# Substitutions at an antibody interface with an MbtK/IucB-like target

The target is an acyltransferase MbtK/IucB-like conserved domain-containing protein from Flammeovirga sp. SJP92, and the binder is an antibody Fv made of a VH and a VL chain.

Target sequence: MVEFYYAPKDRVGQHYDAKIGDYGFHILAGPKEMVISQFTTHIFVYLLTFLFQQEEVERVVVEPDVNNEKIHVLNKRAGFIYDKKIEFEEKTAFLAFNNRSSFQKALDNIQLP

Starting binder: VH: QVQLVQSGGGVVQPGRSLKLSCLASGYTLNGYSINWVKQRPGRGLEWIGRILFTLGFTHYNQDFKDRFTISRDKSKNTLYLQMNSLRPEDTAVYYCARTLRRRFADWGQGTLVTVSS VL: DIQMTQSPSTLSASVGDRVTITCKASENVENYLSWYQQKPGKAPKLLIYGASSLQTGVPSRFSGSGSGTDFTLTISSLQPDDFATYYCGQQYTAVFTFGQGTKVEVK

Folding the sequences together gives this model.
Amino acid sequence: MVEFYYAPKDRVGQHYDAKIGDYGFHILAGPKEMVISQFTTHIFVYLLTFLFQQEEVERVVVEPDVNNEKIHVLNKRAGFIYDKKIEFEEKTAFLAFNNRSSFQKALDNIQLP
Amino acid sequence: QVQLVQSGGGVVQPGRSLKLSCLASGYTLNGYSINWVKQRPGRGLEWIGRILFTLGFTHYNQDFKDRFTISRDKSKNTLYLQMNSLRPEDTAVYYCARTLRRRFADWGQGTLVTVSS
Amino acid sequence: DIQMTQSPSTLSASVGDRVTITCKASENVENYLSWYQQKPGKAPKLLIYGASSLQTGVPSRFSGSGSGTDFTLTISSLQPDDFATYYCGQQYTAVFTFGQGTKVEVK
């Protein structure tokens, strides 16, 4: 299950200079959601491809829990660039961004069947 | 032959509701943001809000968000403006307009709404 | 919200005149500023986007300049077709706003 959000109206938008074109997503999956595989890489590629086809989407933001080591591998593989740590009530998260340029560079390095 | 074709206007009494339509012909609205803009007779342009057609996210001018709702029907390639609790000052021409790279490149012809006893 | 203020509100001019309209934003909008032309009974028409880029099909006598807070629309030699009302608009923030308009009328 994937949840899209508009960063300026989300709590994450209070932690950086959020812009009109900033959108984010969360992947909400079952107990095995953190498996690093070609399947989870395909999901990230699909989601980012879909988002960057939306004309208003200029930048994608994510705020994964610092303790989620597997998600950081997937995010970096998909072209997210990590900025800083931010504090929420329930977690410490990294703030990371992707755009069409960094996503395209990531696509050039990803080998999909 | 890309067009935004508007409908749904008319004369209504104060306190009533009205729903305006904006249909895209010749292309899909998927992937774009579509706006509503109000213009009172002899007055300037006033942005009401917009919707990201595919995802459904909306953004409103604060002056309108308590009475006006923007929605869409993806299967009909159509944008709507629901106007509730209409007042005489809502008498205006209403335009829909597609955002393209942060500008209003395509405009509908406009729909007149008259709020009068 | 970012307020957009146009000057003048009304401008009388003759064919052949150089016409200048200004638009001032209450906050920095970078170059996310557009100019629109509207004639009575018609929808607005995009002229300039990105502060200075000419929309396809718009005559080259129209030009835009400025960045940040101060912007200018110039018509180098006014033509009969250019008598209309002109609006600036900012699309920098999530809440879009327009200037109040400048009517260009025959002298």

Every structure and every change in binding here is computed, by a model that scores predicted interfaces; nothing is measured. Residues are numbered sequentially along each chain.

## 1. VH L55N with VL T93L

We begin with two substitutions in the starting binder, our first incumbent. In CDR-H2, VH L55N replaces a leucine that rests against the target's Phe50 and Gln54. In CDR-L3, VL T93L replaces a threonine that only grazes the target's Ile20.

Under L55N plus T93L, predicted affinity for the target goes down, and by a wide margin. The model no longer settles on a placement for the complex, so there are no new contacts to read. One plausible factor is polarity: Asn55 offers Phe50 less hydrophobic surface than leucine does. The pair is tested together, though, so neither edit can be singled out. The starting binder remains the incumbent.

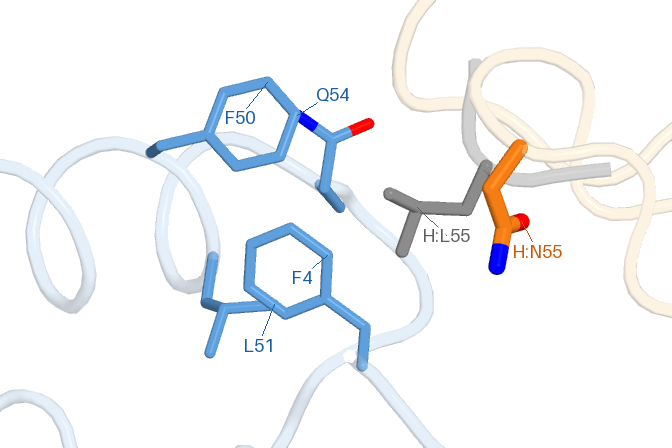
Close-up of VH L55N laid onto the earlier design's pose, with the old side chain gray, the new one orange, and the target's Phe4, Phe50, Leu51 and Gln54 blue. Throughout, dashed lines are the polar contacts of just the one model drawn; the discussion ignores those that don't recur across predictions.

## 2. VH S33R with VH F57L

Both substitutions now fall in VH. Ser33, in CDR-H1, hydrogen-bonds to the target's Glu56, and S33R makes it a long, positively charged arginine. Phe57, in CDR-H2, lies against a cluster of the target's aromatics, Phe4, Tyr5, Tyr6 and Tyr23, and F57L swaps its ring for an aliphatic side chain.

Change: S33R and F57L. Predicted effect on the binder's hold on the target: much looser. Again the complex has no dependable modelled arrangement. Losing the aromatic ring at 57 may contribute, since leucine cannot stack as phenylalanine can, but S33R is present too and the blame cannot be divided. The incumbent stands.

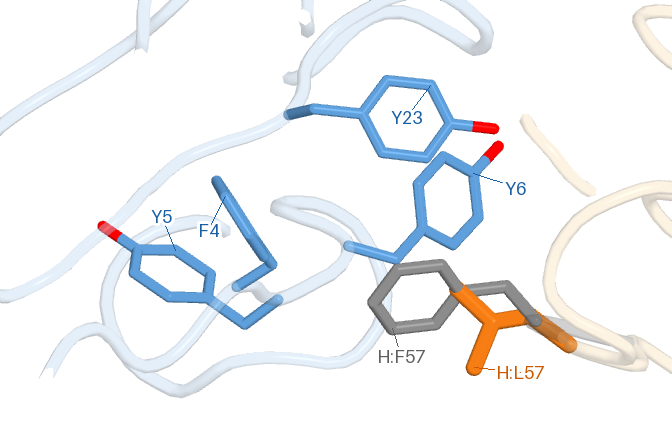
Close-up of VH F57L with the target's Phe4, Tyr5, Tyr6 and Tyr23.

## 3. VH G31P with VH R50G

Gly31, in CDR-H1, shares a backbone-to-backbone hydrogen bond with the target's Glu55. Arg50, in CDR-H2, forms a salt bridge with the target's Glu56. This candidate carries G31P and R50G.

G31P with R50G against the target: strongly unfavorable, by prediction. No reliable interface emerges from the model. Glycine at 50 removes the positive charge that faces Glu56, which probably hurts, although the change at 31 could matter as much or more. We keep the starting binder.

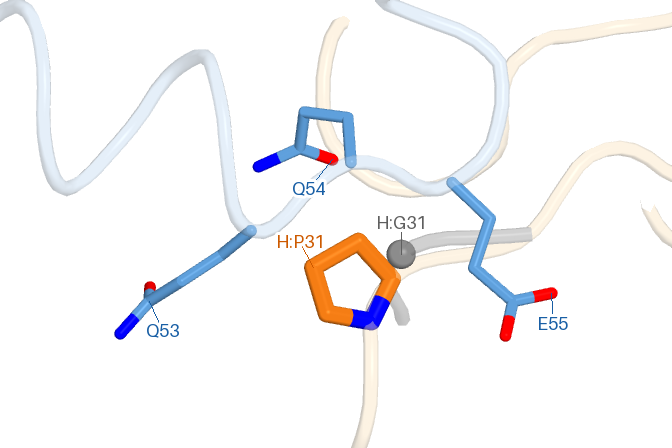
Close-up of VH G31P with the target's Gln53, Gln54 and Glu55.

## 4. VH G31L with VH R50S

The same two positions return with different replacements. G31L puts a bulky hydrophobic side chain where glycine has none, next to the target's Glu55. R50S puts a small polar side chain where arginine pairs with Glu56.

G31L and R50S vs. the incumbent: far weaker, the model predicts. The complex is once more left without a trustworthy placement. Added bulk at 31 may be poorly tolerated, an idea that also fits proline in the previous candidate. But position 50 changes both times, so the two effects stay entangled. The incumbent is unchanged.

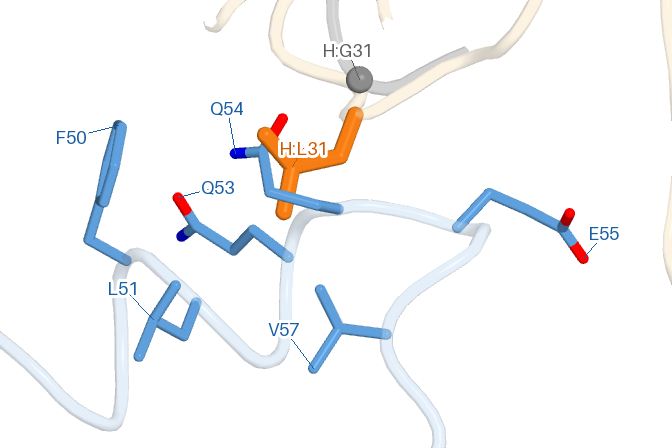
Close-up of VH G31L laid onto the earlier design's pose, with the target's Phe50, Leu51, Gln53, Gln54, Glu55 and Val57.

## 5. VH T58D and L100R with VL Q91M and A94L

Four substitutions arrive together. In CDR-H2, T58D alters a residue whose backbone hydrogen-bonds to the target's Lys9. In CDR-H3, L100R alters a leucine resting against Glu55. In CDR-L3, Q91M alters a glutamine that just brushes Ile20, and A94L alters an alanine touching Tyr6.

Introduced into this binder, the set is a predicted improvement for binding. Asp58 keeps its backbone hydrogen bond and adds a salt bridge with Lys9, while Arg100 stays against Glu55 and adds a salt bridge there. Leu94 now reaches Tyr6, Pro8 and Ile20; Met91 still only brushes Ile20. Elsewhere, VH His59 loses its contact with Tyr6. Placing opposite charges across from Lys9 and Glu55 is a likely source of the gain, but no single edit is isolated. This candidate becomes the incumbent.

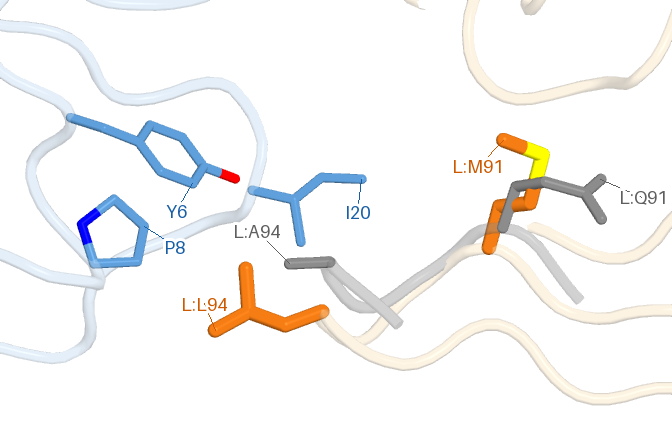
Close-up of VL A94L and VL Q91M with the target's Tyr6, Pro8 and Ile20.

## 6. VH F57Y with VH R100K

From the new incumbent, F57Y adds a hydroxyl to the ring that sits among Phe4, Tyr5, Tyr6 and Tyr23. R100K exchanges one positive side chain for another at the residue that salt-bridges Glu55.

Under F57Y and R100K, the interface with the target is expected to become weaker. Tyr57 hydrogen-bonds to the backbone of Phe4 and Tyr5 and still touches Tyr5, Tyr6 and Tyr23, but its side-chain packing against Phe4 is gone. Lys100 merely skims Glu55. The missing salt bridge is the clearest loss, so charge alone may not be enough at 100; still, the two edits come as a pair. The incumbent holds.

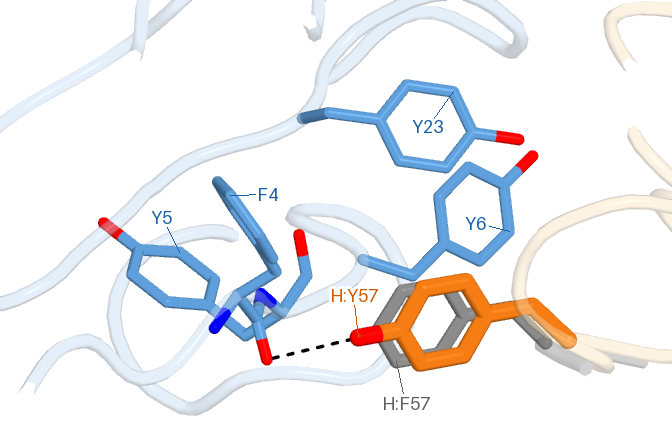
Close-up of VH F57Y with the target's Phe4, Tyr5, Tyr6 and Tyr23.

## 7. VH S33K and L55M with VL M91W and L94M

In VH, S33K replaces a serine lying against Glu56, and L55M replaces a leucine nestled against Phe4 and Phe50. In VL, M91W replaces a methionine at the edge of Ile20, and L94M replaces a leucine that contacts Tyr6, Pro8 and Ile20.

With these four in place, predicted affinity for the target goes down sharply. The model loses its grip on how the chains meet. Lysine is much larger than serine, and crowding at 33 is one possible cause, as it could be for arginine earlier. With four edits at once, that remains a guess. We return to the incumbent.

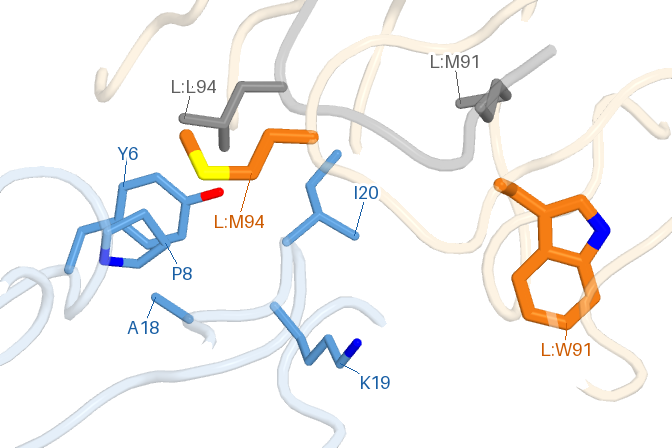
Close-up of VL L94M and VL M91W with the target's Tyr6, Pro8, Ala18, Lys19 and Ile20.

## 8. VH Y32I, L55V, H59Q and R101D

All four substitutions are in VH. Tyr32, in CDR-H1, leans on Glu55 and becomes isoleucine. Leu55 touches Phe4 and Phe50 and becomes the shorter valine. His59 has only a faint contact with Lys9 and becomes glutamine. Arg101, in CDR-H3, salt-bridges Glu55 and becomes aspartate.

Change: Y32I, L55V, H59Q and R101D. Predicted effect on the binder's hold on the target: far looser, with no interface the model can stand behind. R101D is a natural suspect, because it sets a negative charge near the negative Glu55, but its companions may share the blame. The incumbent stays.

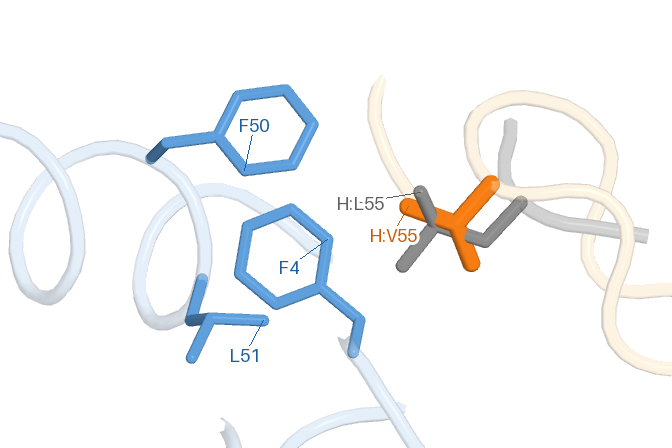
Close-up of VH L55V with the target's Phe4, Phe50 and Leu51.

## 9. VH L55M with VL F96P

L55M returns, this time with a different partner. Leu55 still sits against Phe4 and Phe50. In CDR-L3, F96P removes an aromatic side chain that lies against Ile20.

L55M with F96P against the target: favorable, by prediction. Met55 touches Phe4, Phe50 and now Leu51, whereas Pro96 has no lasting contact. VH Arg50 and VL Met91 both move onto Ile20. There are losses too: Arg50 gives up its salt bridge with Glu56, Gly31 its backbone hydrogen bond to Gln54, and VL Leu94 its contact with Tyr6. Methionine's long, nonpolar side chain plausibly suits this hydrophobic patch, but the contacts do not show how the gains outweigh the losses. The pair is carried forward as the incumbent.

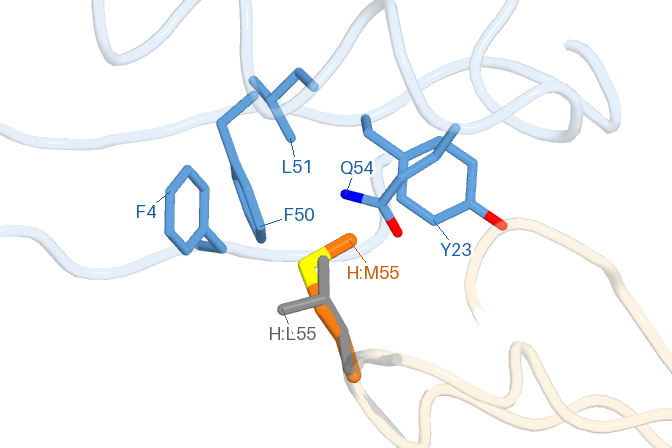
Close-up of VH L55M with the target's Phe4, Tyr23, Phe50, Leu51 and Gln54.

## 10. VH T99V with VL Y92E

Thr99, in CDR-H3, has only marginal contact with Glu55 and Glu56, and T99V makes it nonpolar. Tyr92, in CDR-L3, hydrogen-bonds to the target's Lys19, and Y92E gives it a negative charge.

T99V and Y92E vs. the incumbent: stronger, the model predicts. Glu92 forms a salt bridge with Lys19, though it also sits near Asp17, which has the same charge. Val99 remains marginal. VH His59 regains Tyr6 and VL Leu94 gains Lys19, while VH Arg50 loses a hydrogen bond to Tyr6. The new charge pairing is the likeliest contributor, without proof that it acts alone. We have a new incumbent.

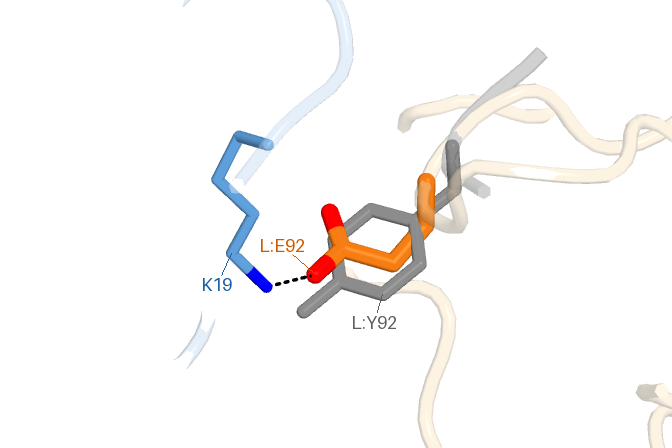
Close-up of VL Y92E with the target's Lys19.

## 11. VH S33R with VH M55V

S33R reappears beside a new partner. Ser33 now both hydrogen-bonds to Glu56 and rests against it. Met55 covers Phe4, Phe50 and Leu51, and M55V shortens it.

Introduced into this binder, the pair is a severe setback for predicted binding. The modelled complex no longer holds to a definite arrangement. Valine presents less nonpolar surface to those three target residues, which may be part of the story; arginine at 33 may be the rest. The incumbent is retained.

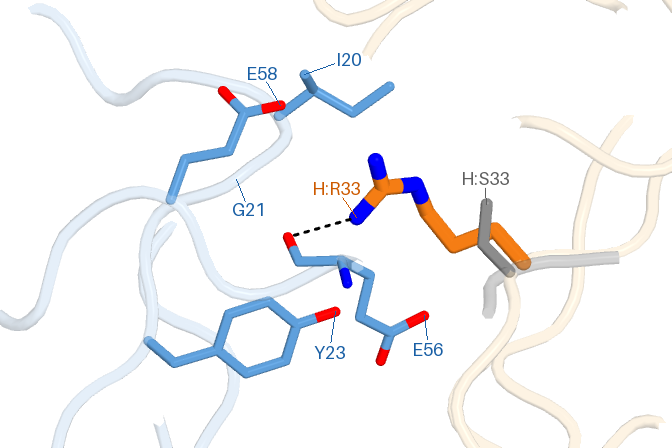
Close-up of VH S33R with the target's Ile20, Gly21, Tyr23, Glu56 and Glu58.

## 12. VH D58W with VL M91I

Asp58 holds Lys9 through both a backbone hydrogen bond and a salt bridge, and D58W trades its charge for a large aromatic. Met91 lies against Ile20, and M91I makes it a branched side chain.

Under D58W and M91I, the interface with the target is predicted to become much weaker. This time the model does place the residues: Trp58 lies against Lys9 without either polar interaction, Ile91 hardly meets Ile20, and VH His59 loses Tyr6. Giving up the negative charge opposite Lys9 probably costs most, though M91I may add to it. The incumbent stays put.

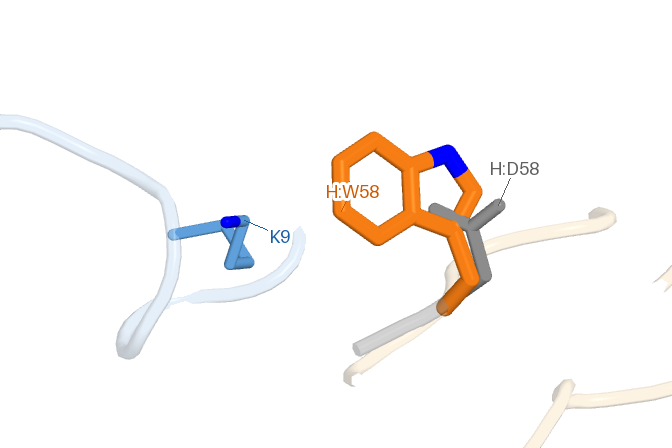
Close-up of VH D58W with the target's Lys9.

## 13. VH Y32N, R50W and M55I with VL E92Y

In VH, Y32N replaces the tyrosine against Glu55, R50W replaces the arginine against Ile20, and M55I replaces the methionine over Phe4, Phe50 and Leu51. In VL, E92Y restores the original tyrosine in place of the glutamate that salt-bridges Lys19.

With all four, predicted affinity for the target goes down steeply, and no credible pose survives. Tyr92 belongs to the starting binder, whose interface the model could place, so the VH changes look like the stronger suspects. Which one matters most is unresolved. The incumbent continues.

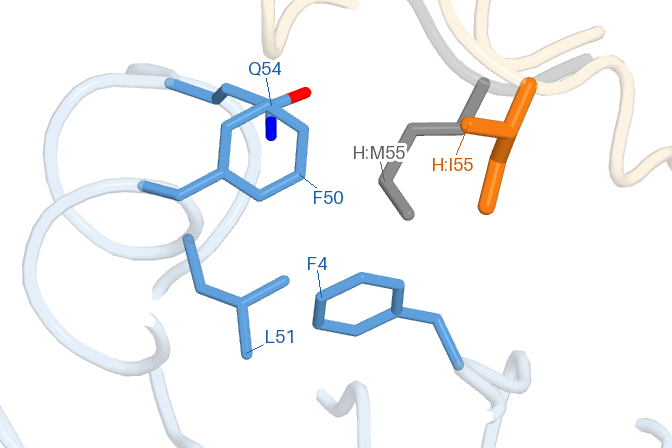
Close-up of VH M55I laid onto the earlier design's pose, with the target's Phe4, Phe50, Leu51 and Gln54.

## 14. VH M55L, R100L and R101K with VL T93S

M55L and R100L restore starting residues, at the positions covering the Phe4, Phe50 and Leu51 patch and salt-bridging Glu55. R101K alters an arginine whose backbone hydrogen-bonds to Glu55 and whose side chain lies against it. T93S trims a VL threonine at the fringe of Ile20.

Change: M55L, R100L, R101K and T93S. Predicted effect on the binder's hold on the target: looser. Leu55 keeps only Phe50. Leu100 still touches Glu55 but has no charge to pair with it, and Lys101 keeps just its backbone hydrogen bond. Ser93 is as peripheral as before. The lost salt bridge at 100 is a reasonable explanation, shared with the thinner contacts around it. The incumbent remains.

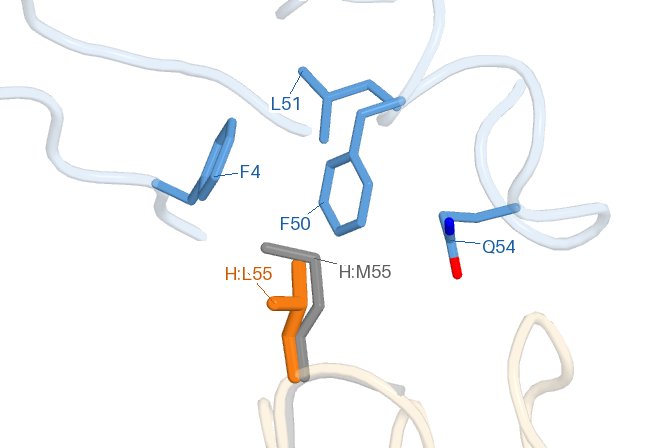
Close-up of VH M55L with the target's Phe4, Phe50, Leu51 and Gln54.

## 15. VH S33N, M55T, D58R and R102Y

S33N enlarges the serine at Glu56. M55T shortens the methionine over the hydrophobic patch and makes it more polar. D58R reverses the charge facing Lys9. R102Y, in CDR-H3, removes an arginine that salt-bridges Glu58 and also touches Ile20.

The set against the target: strongly unfavorable, by prediction, with no stable interface to describe. Charge offers a simple reading, since D58R points positive at positive and R102Y gives up a partner for Glu58. The edits are not separated, so this too is an inference. The incumbent is kept.

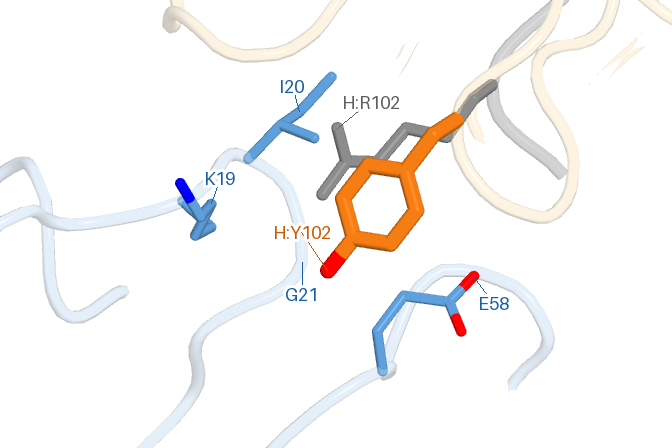
Close-up of VH R102Y with the target's Lys19, Ile20, Gly21 and Glu58.

## The overall best

The best design is the candidate with T99V and Y92E, built on the two earlier sets that were carried forward. It is predicted to bind far better than the starting binder.

Final binder: VH: QVQLVQSGGGVVQPGRSLKLSCLASGYTLNGYSINWVKQRPGRGLEWIGRILFTMGFDHYNQDFKDRFTISRDKSKNTLYLQMNSLRPEDTAVYYCARVRRRRFADWGQGTLVTVSS VL: DIQMTQSPSTLSASVGDRVTITCKASENVENYLSWYQQKPGKAPKLLIYGASSLQTGVPSRFSGSGSGTDFTLTISSLQPDDFATYYCGQMETLVPTFGQGTKVEVK

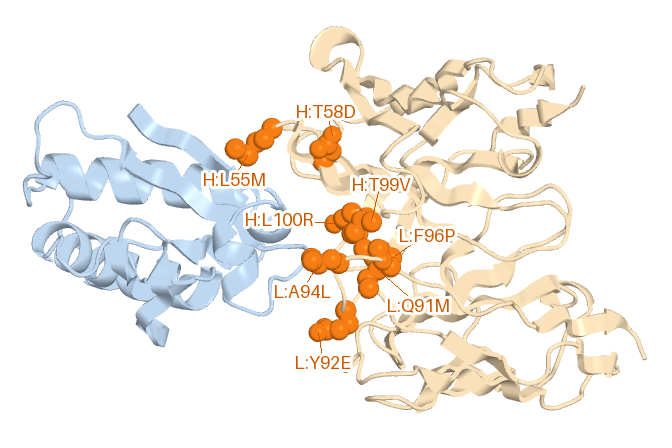
The whole final complex, with the target pale blue, the binder pale orange, and the side chains that differ from the start shown as orange spheres.

## What this target wants from a binder

The predictions favor matching charge around a hydrophobic core. In that core, VH 57 favors phenylalanine against Phe4, Tyr5, Tyr6 and Tyr23; leucine and tyrosine both appear in weaker candidates, always with a partner edit. VH 55 favors a long, flexible, nonpolar side chain: methionine or leucine. Asparagine, valine, isoleucine and threonine all coincide with large predicted losses, again never alone.

Around the core, the target's charges call for their opposites. Lys9 favors aspartate at VH 58, not tryptophan or arginine. Lys19 favors glutamate at VL 92, despite Asp17 nearby. Glu55 favors arginine at VH 100 and 101, where lysine makes thinner contacts, and Glu58 favors arginine at VH 102.

In CDR-H1, the safest course is to keep Gly31, Tyr32 and Ser33, since every replacement tried there accompanies a large predicted loss. Arg50 also looks worth keeping, although its salt bridge with Glu56 disappears in a candidate that improves, so that bridge does not seem essential. On VL, methionine at 91 and leucine at 94 suit the Ile20 side of the site, while proline is accepted at 96 without touching the target.

What to avoid is bulk at VH 31 and 33, short or polar side chains at VH 55, and like charge facing Lys9 or Glu55. Most of these lessons come from edits made in combination, so single substitutions would be the way to test them.